# A nanobody against a DUF1491 family protein

The starting design is a nanobody that lays its CDR3 along a strand of the target, a DUF1491 family protein, and leans on the neighbouring helix.

Target sequence: MLEPRLKAELLVQALLRHAQAAARAAYVTRRGDAQSGAVLVKHVGPGFRCTVFQTAFADDGARRWLPMTGDLPVAEAEADAFVARQCRYDEDLWVVEIEAPEGWSPEAP

Starting nanobody: QVQLQESGGGLVQAGGSLRLSCAASGRISIIISTGWYRQAPGKERELVATITSGGITDYADSVRGRFTIARDNAKNTVYLQMNSLNPEDTAVYYCNALIDGLDEERLGVYWGQGTQVTVSS

In silico complex, binder last:
Amino acid sequence: MLEPRLKAELLVQALLRHAQAAARAAYVTRRGDAQSGAVLVKHVGPGFRCTVFQTAFADDGARRWLPMTGDLPVAEAEADAFVARQCRYDEDLWVVEIEAPEGWSPEAP
Amino acid sequence: QVQLQESGGGLVQAGGSLRLSCAASGRISIIISTGWYRQAPGKERELVATITSGGITDYADSVRGRFTIARDNAKNTVYLQMNSLNPEDTAVYYCNALIDGLDEERLGVYWGQGTQVTVSS
Repeated sequence: MLEPRLKAELLVQALLRHAQAAARAAYVTRRGDAQSGAVLVKHVGPGFRCTVFQTAFADDGARRWLPMTGDLPVAEAEADAFVARQCRYDEDLWVVEIEAPEGWSPEAP
Repeated sequence: QVQLQESGGGLVQAGGSLRLSCAASGRISIIISTGWYRQAPGKERELVATITSGGITDYADSVRGRFTIARDNAKNTVYLQMNSLNPEDTAVYYCNALIDGLDEERLGVYWGQGTQVTVSS
């Protein structure tokens, strides 16, 4: 019996609503499974320098957003290549692109 | 392709009224939330009013009681009725909307290009 449903679609909508309120451009560039819970966020910063974040669970169950491309922004082409690789591994993955200032993350929008 | 277009801006004397429209067109499944924003010269863009698909509204303190946001679902249009205008309301007014499109149109935040409102004394 599966109790925990997912919430990928709700998480995505929350990300988009926060971006809307902050007067930012944001898009779903790939829809995933509404119930899977896996979401990538591509932050597009000044100069098209990007960081790709993904949700992860710690052993204590805490959800976090991890900068999967590293702590420093990368070129957009490198970020897009990372996203493409992740999408090949996980067909249920959502991808959300958000344009925001340097230093932005989905953890503290 | 989904697009937003503002209209209804112009020149009006202080104390007057204007009604702005934000019309959405294209292949739309649902408009989840629409907001009006404004940007005066030399200032950052600020939120003015929002309305959800369920009709919940919210307003910036500076316009509460003077501006009213309303939605016409049949026309995919959101209106901003602006009364008791003063020169400090002069700005370019923008709308945005969180829209889930049909077919290949992306779920996302869409913006209009803006409409100028000028309030003279």

Numbering is sequential along each chain, with no antibody scheme. The binder's Leu107 and Val109 make backbone hydrogen bonds to target Val28 and Ala26, while its Arg106 lies against Tyr27 and its Asp100 forms a salt bridge with Arg31. On the helix, target Leu16 meets the binder's Leu98 and Leu107, and target Gln20 hydrogen bonds with the binder's Ser33, Tyr37 and Asn96. Framework residues Tyr37 and Trp111 cover target Ala23.

All structures and changes in binding here are computed, not measured. Each variant is compared with the parent sequence, the best design up to that point, and mutations are always in the binder.

1. With Ser33 to His and Arg106 to Trp, predicted binding worsens sharply. The original residues hydrogen bond to target Gln20 and rest on Tyr27, respectively. The variant cannot be placed reliably on the target, so its contacts are unknown and neither mutation can be singled out.

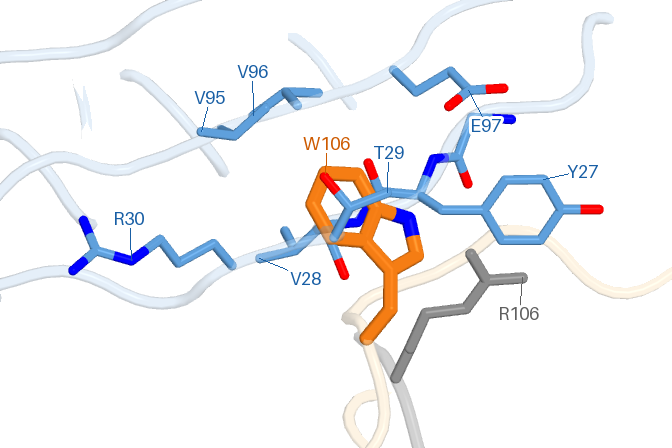
Arg106 to Trp overlaid on the parent's pose near target Tyr27, with the old side chain gray, the new one orange and target residues blue. Dashes in these pictures mark polar contacts in a single prediction; the text goes by what most predictions agree on, which may be fewer bonds.

2. Once Ile30 to Arg and Gly108 to Ala are introduced, the modelled interaction strengthens. Ile30 in CDR1 has no lasting contact, whereas the arginine forms a salt bridge with target Glu9. Ala108 packs against target Tyr27, which glycine only grazes, and binder Ile32 settles onto Gln13. The new charge pair is a plausible contributor, though it is not tested alone. Both mutations are carried forward.

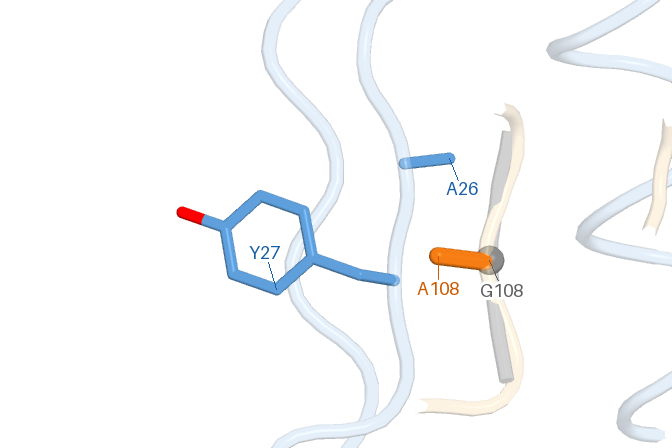
Gly108 to Ala beside target Ala26 and Tyr27.

3. Expected affinity for Leu98 to Asn with Leu107 to Ile is badly compromised. Both leucines cover target Leu16, and no dependable pose emerges without them. Making one polar and reshaping the other may break up that hydrophobic patch.

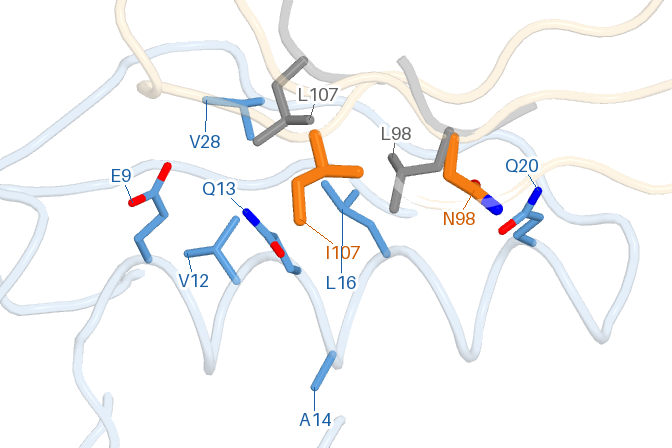
Leu98 to Asn and Leu107 to Ile overlaid on the parent's pose, around target Leu16 and Val28.

4. For Arg106 to Phe with Leu107 to Val, computed binding deteriorates greatly against the parent sequence. These neighbours normally hold target Tyr27, Val28 and Leu16. Valine may be too short to fill the leucine's place, but the variant's placement is too uncertain to show it.

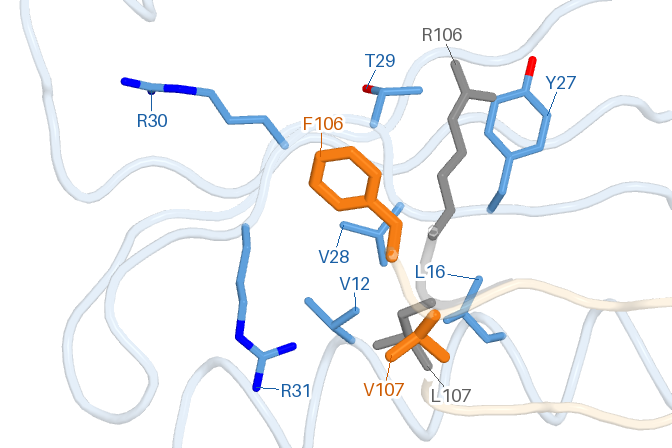
Arg106 to Phe and Leu107 to Val near target Leu16, Tyr27 and Val28.

5. Under Arg106 to Thr alone, predicted binding is worse. Arginine lies against target Tyr27, while threonine keeps no stable contact. A long side chain can stretch across an aromatic ring, and the short, branched threonine probably lacks the reach.

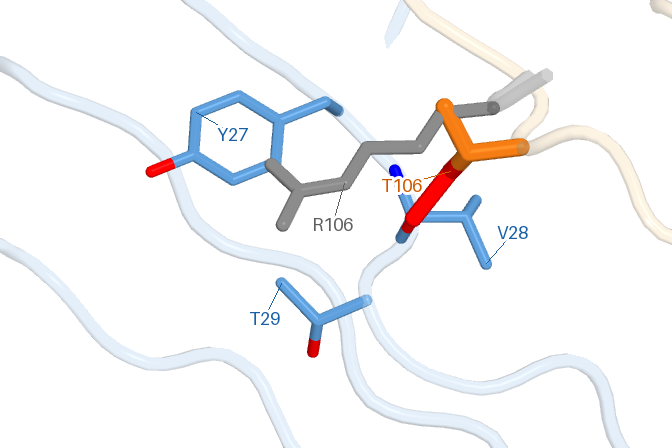
Arg106 to Thr beside target Tyr27, Val28 and Thr29.

6. Modelled binding with Arg106 to Leu and Leu107 to Ser falls steeply. The parent's packing against target Tyr27, Leu16 and Val28 gives way to an unresolved pose. A small polar serine would cover that surface poorly, and losing the arginine may add to the cost.

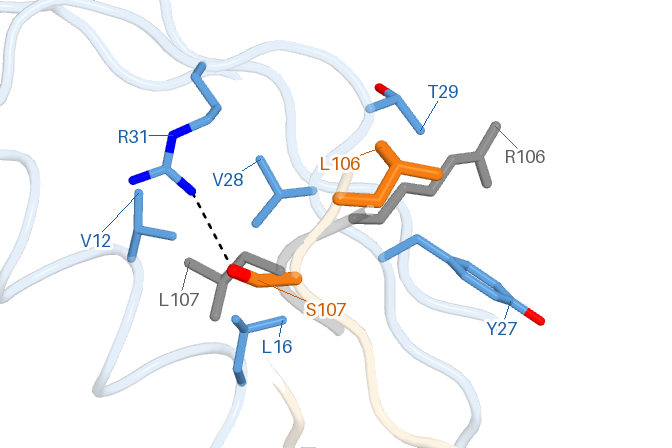
Arg106 to Leu and Leu107 to Ser near target Leu16, Tyr27 and Val28.

7. Once Thr34 to Ser and Leu107 to Val are made, the predicted interaction weakens greatly. There is no trustworthy pose to inspect. Since Thr34 only brushes target Gln20, while Leu107 sits against Leu16 and Val28, I suspect the valine, although the pair cannot settle that.

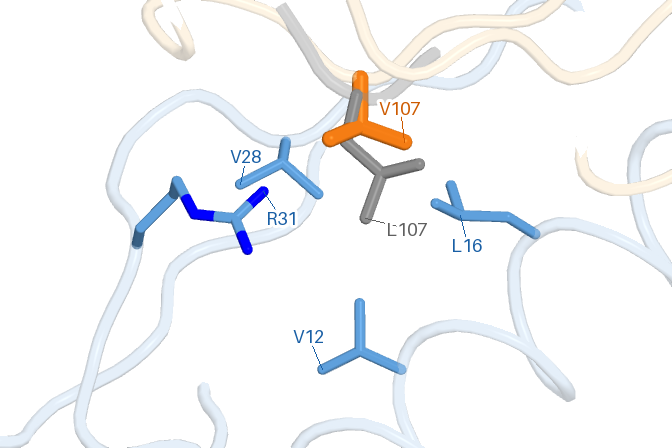
Leu107 to Val among target Val12, Leu16, Val28 and Arg31.

8. Computed affinity for Arg30 to Lys with Asn96 to Leu is much reduced. Lysine keeps the charge but loses the salt bridge to target Glu9. Leu96 retains a backbone hydrogen bond with target Gln20 and touches Ala23, but lacks the amide that lets asparagine engage Gln20 more fully. Either polar loss could matter.

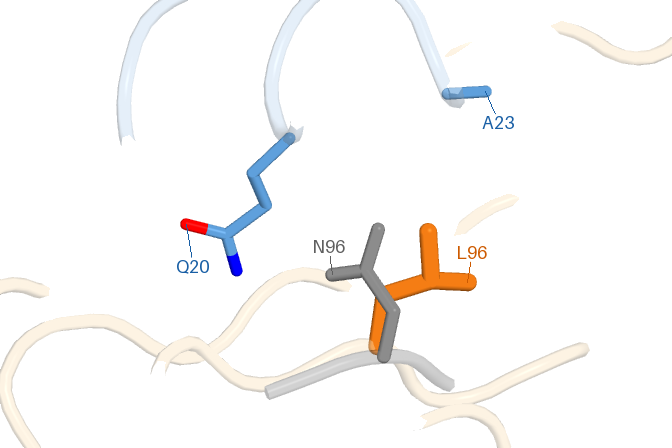
Asn96 to Leu beside target Gln20 and Ala23.

9. For Leu107 to Tyr, predicted binding improves over the parent sequence. Tyrosine keeps the packing against target Leu16 and Val28 and the backbone bond to Val28, so its direct contacts do not explain the gain. The ring may fill the space better, and an unfavourable approach between binder Asp100 and target Glu9, both negative, disappears. Tyr107 is kept.

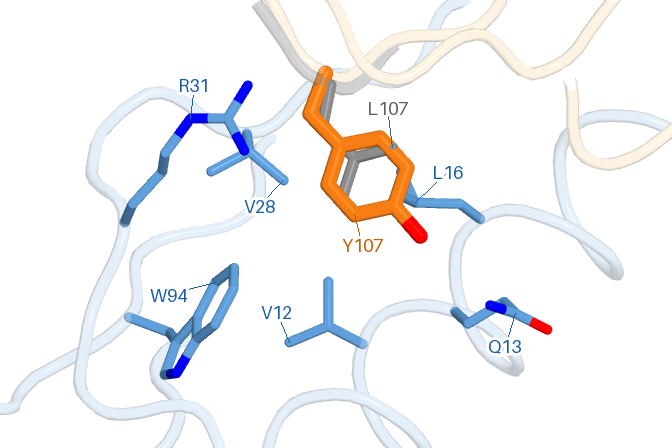
Leu107 to Tyr among target Leu16, Val28, Arg31 and Trp94.

10. Under Arg106 to Leu and Val109 to Arg, binding is expected to be far worse. The parent residues pack against target Tyr27 and Gln20, and the variant finds no convincing pose. Besides giving up the useful Arg106, it puts a long, charged side chain between helix and strand, where it may not fit.

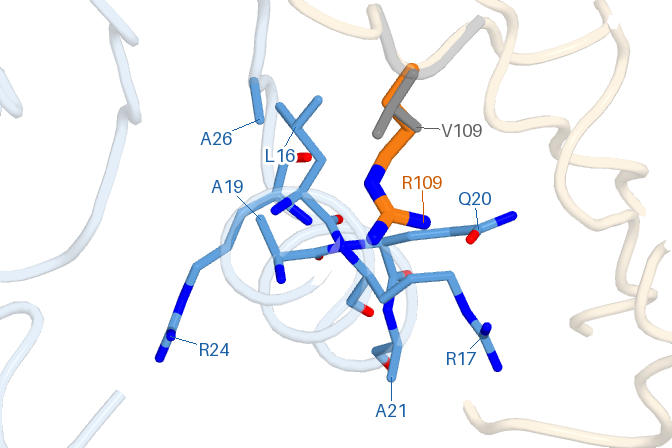
Val109 to Arg overlaid on the parent's pose near target Ala19, Gln20 and Ala26.

11. With Ile32 to Thr and Val109 to Thr, modelled binding worsens greatly. Each mutation puts a hydroxyl where a nonpolar side chain meets the target helix, at Gln13 and Gln20 respectively. Burying those hydroxyls could be costly, but the pose is too uncertain to check.

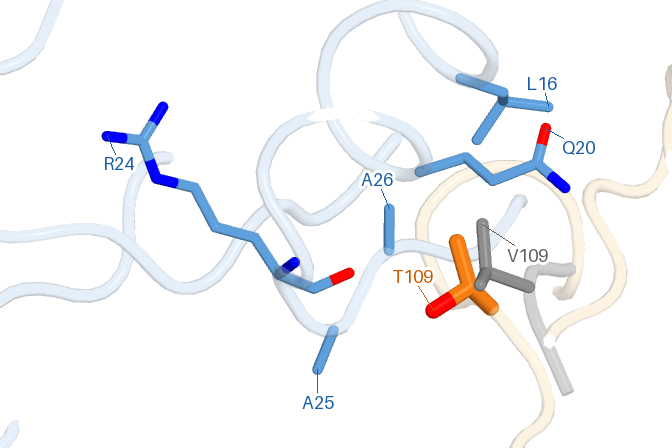
Val109 to Thr overlaid on the parent's pose near target Leu16, Gln20 and Ala26.

12. Once Ser33 to Ala and Val109 to Leu are introduced, the computed interaction weakens. Both positions keep their backbone hydrogen bonds, and they add packing against target Arg17 and Ala19, respectively. However, binder Asn96 loses its packing against target Gln20 and its bond to that residue's backbone. That disturbance seems to outweigh the additions.

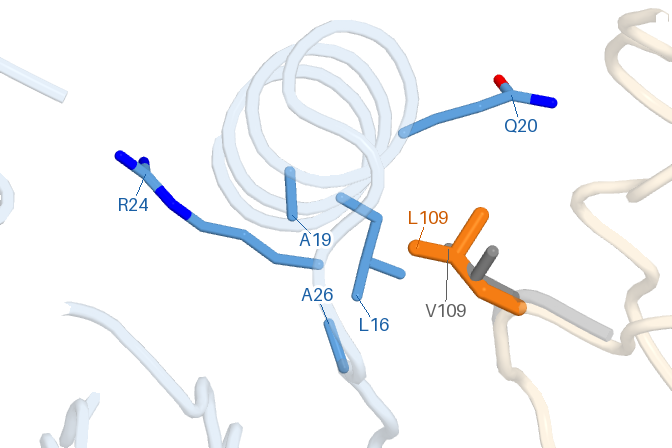
Val109 to Leu beside target Ala19, Gln20 and Ala26.

13. Predicted affinity for Ala97 to Asn with Ala108 to Pro is severely compromised. Ala97 hardly reaches target Gln20, Ala108 rests on Tyr27, and the variant has no well-defined pose. Proline could distort the backbone between residues 107 and 109, which both pair with the target strand, though the asparagine may also contribute.

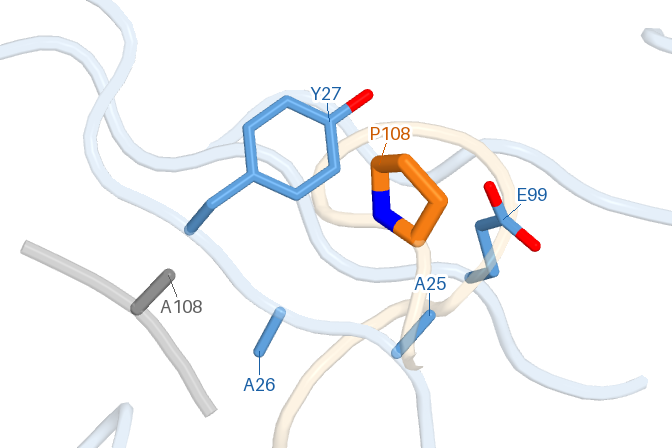
Ala108 to Pro overlaid on the parent's pose near target Ala26 and Tyr27.

14. For Ala108 to Gly with Val109 to Ile, modelled binding improves over the parent sequence. Glycine gives up most of the contact with target Tyr27. Isoleucine keeps the backbone bond to target Ala26 and extends the packing from Gln20 to Ala19 and Ala26, while binder Tyr107 gains contact with Arg31. It may help that isoleucine adds bulk while keeping valine's branching, or that glycine frees the backbone. Both mutations are carried forward.

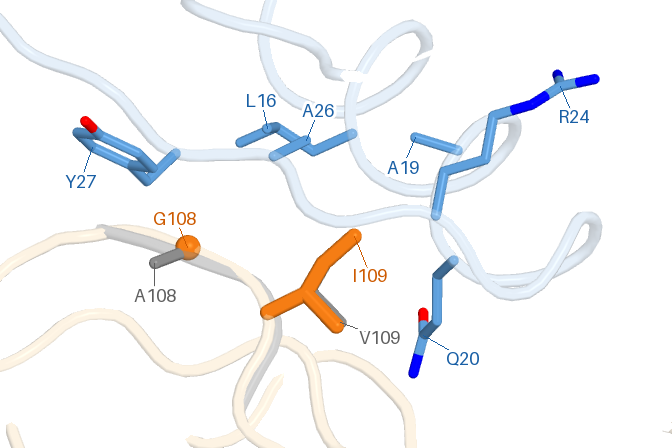
Ala108 to Gly and Val109 to Ile near target Ala19, Gln20, Ala26 and Tyr27.

15. Under Thr52 to Leu and Tyr107 to Trp, predicted binding is far worse. Leu52 in CDR2 packs against target Arg17, which threonine only skims. Tryptophan keeps target Leu16 and Val28, loses Arg31, and adds Glu9, Val12, Gln13 and Trp94. This broader contact does not explain the drop, though either larger residue might crowd the interface.

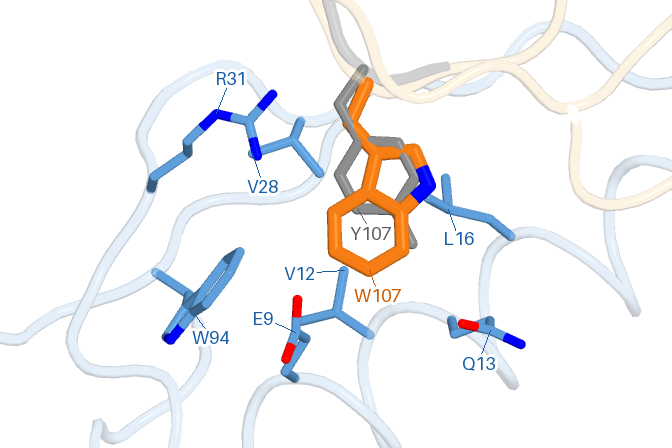
Tyr107 to Trp among target Glu9, Val12, Gln13, Leu16, Val28 and Trp94.

16. Computed binding with Asn96 to Asp and Arg106 to Ser drops heavily. The parent's contacts here are with target Gln20 and Tyr27, and the variant cannot be positioned with any certainty. Aspartate brings a charge and lacks asparagine's side-chain hydrogen bond donor, while serine is probably too short to reach the tyrosine.

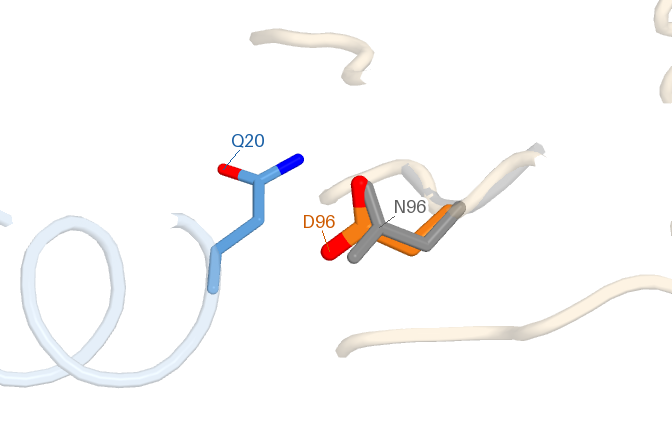
Asn96 to Asp overlaid on the parent's pose beside target Gln20.

The best design overall is variant 14, which has a confidently modelled interface and is predicted to bind far better than the start. It carries Ile30 to Arg, Leu107 to Tyr and Val109 to Ile, with position 108 back at glycine.

Final nanobody: QVQLQESGGGLVQAGGSLRLSCAASGRISRIISTGWYRQAPGKERELVATITSGGITDYADSVRGRFTIARDNAKNTVYLQMNSLNPEDTAVYYCNALIDGLDEERYGIYWGQGTQVTVSS

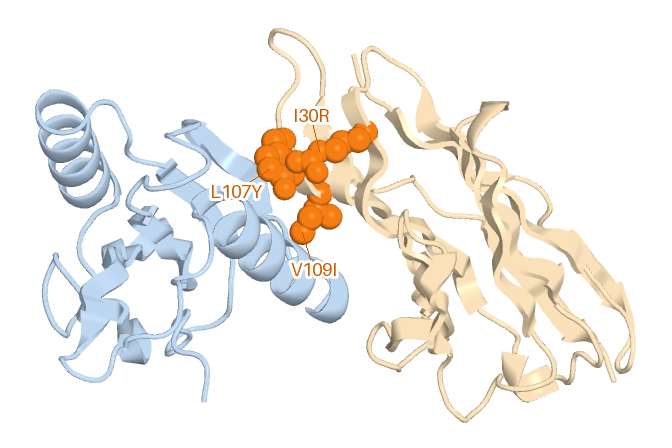
The final complex, with the target pale blue, the binder pale orange and side chains that differ from the start as orange spheres.

The predictions favor a binder whose CDR3 backbone pairs with target Ala26 and Val28 while its side chains cover the adjacent helix. Binder position 107 does best with tyrosine against target Leu16 and Val28, and 106 with arginine across Tyr27; both preferences have support from single mutations. The remaining evidence comes from paired mutations and is less certain. It favors a branched, nonpolar isoleucine at 109, glycine or alanine at 108, hydrophobic residues at 32 and 98, asparagine at 96 for target Gln20, and arginine at 30 for target Glu9.

With the same caution, the predictions argue against shortening 106 or 107, putting polar or charged residues at 109, placing proline at 108, or disturbing the hydrogen bonds around target Gln20. Extra contact is not enough by itself, since the variants carrying Leu109 or Trp107 touch new target residues and are still predicted to bind less well.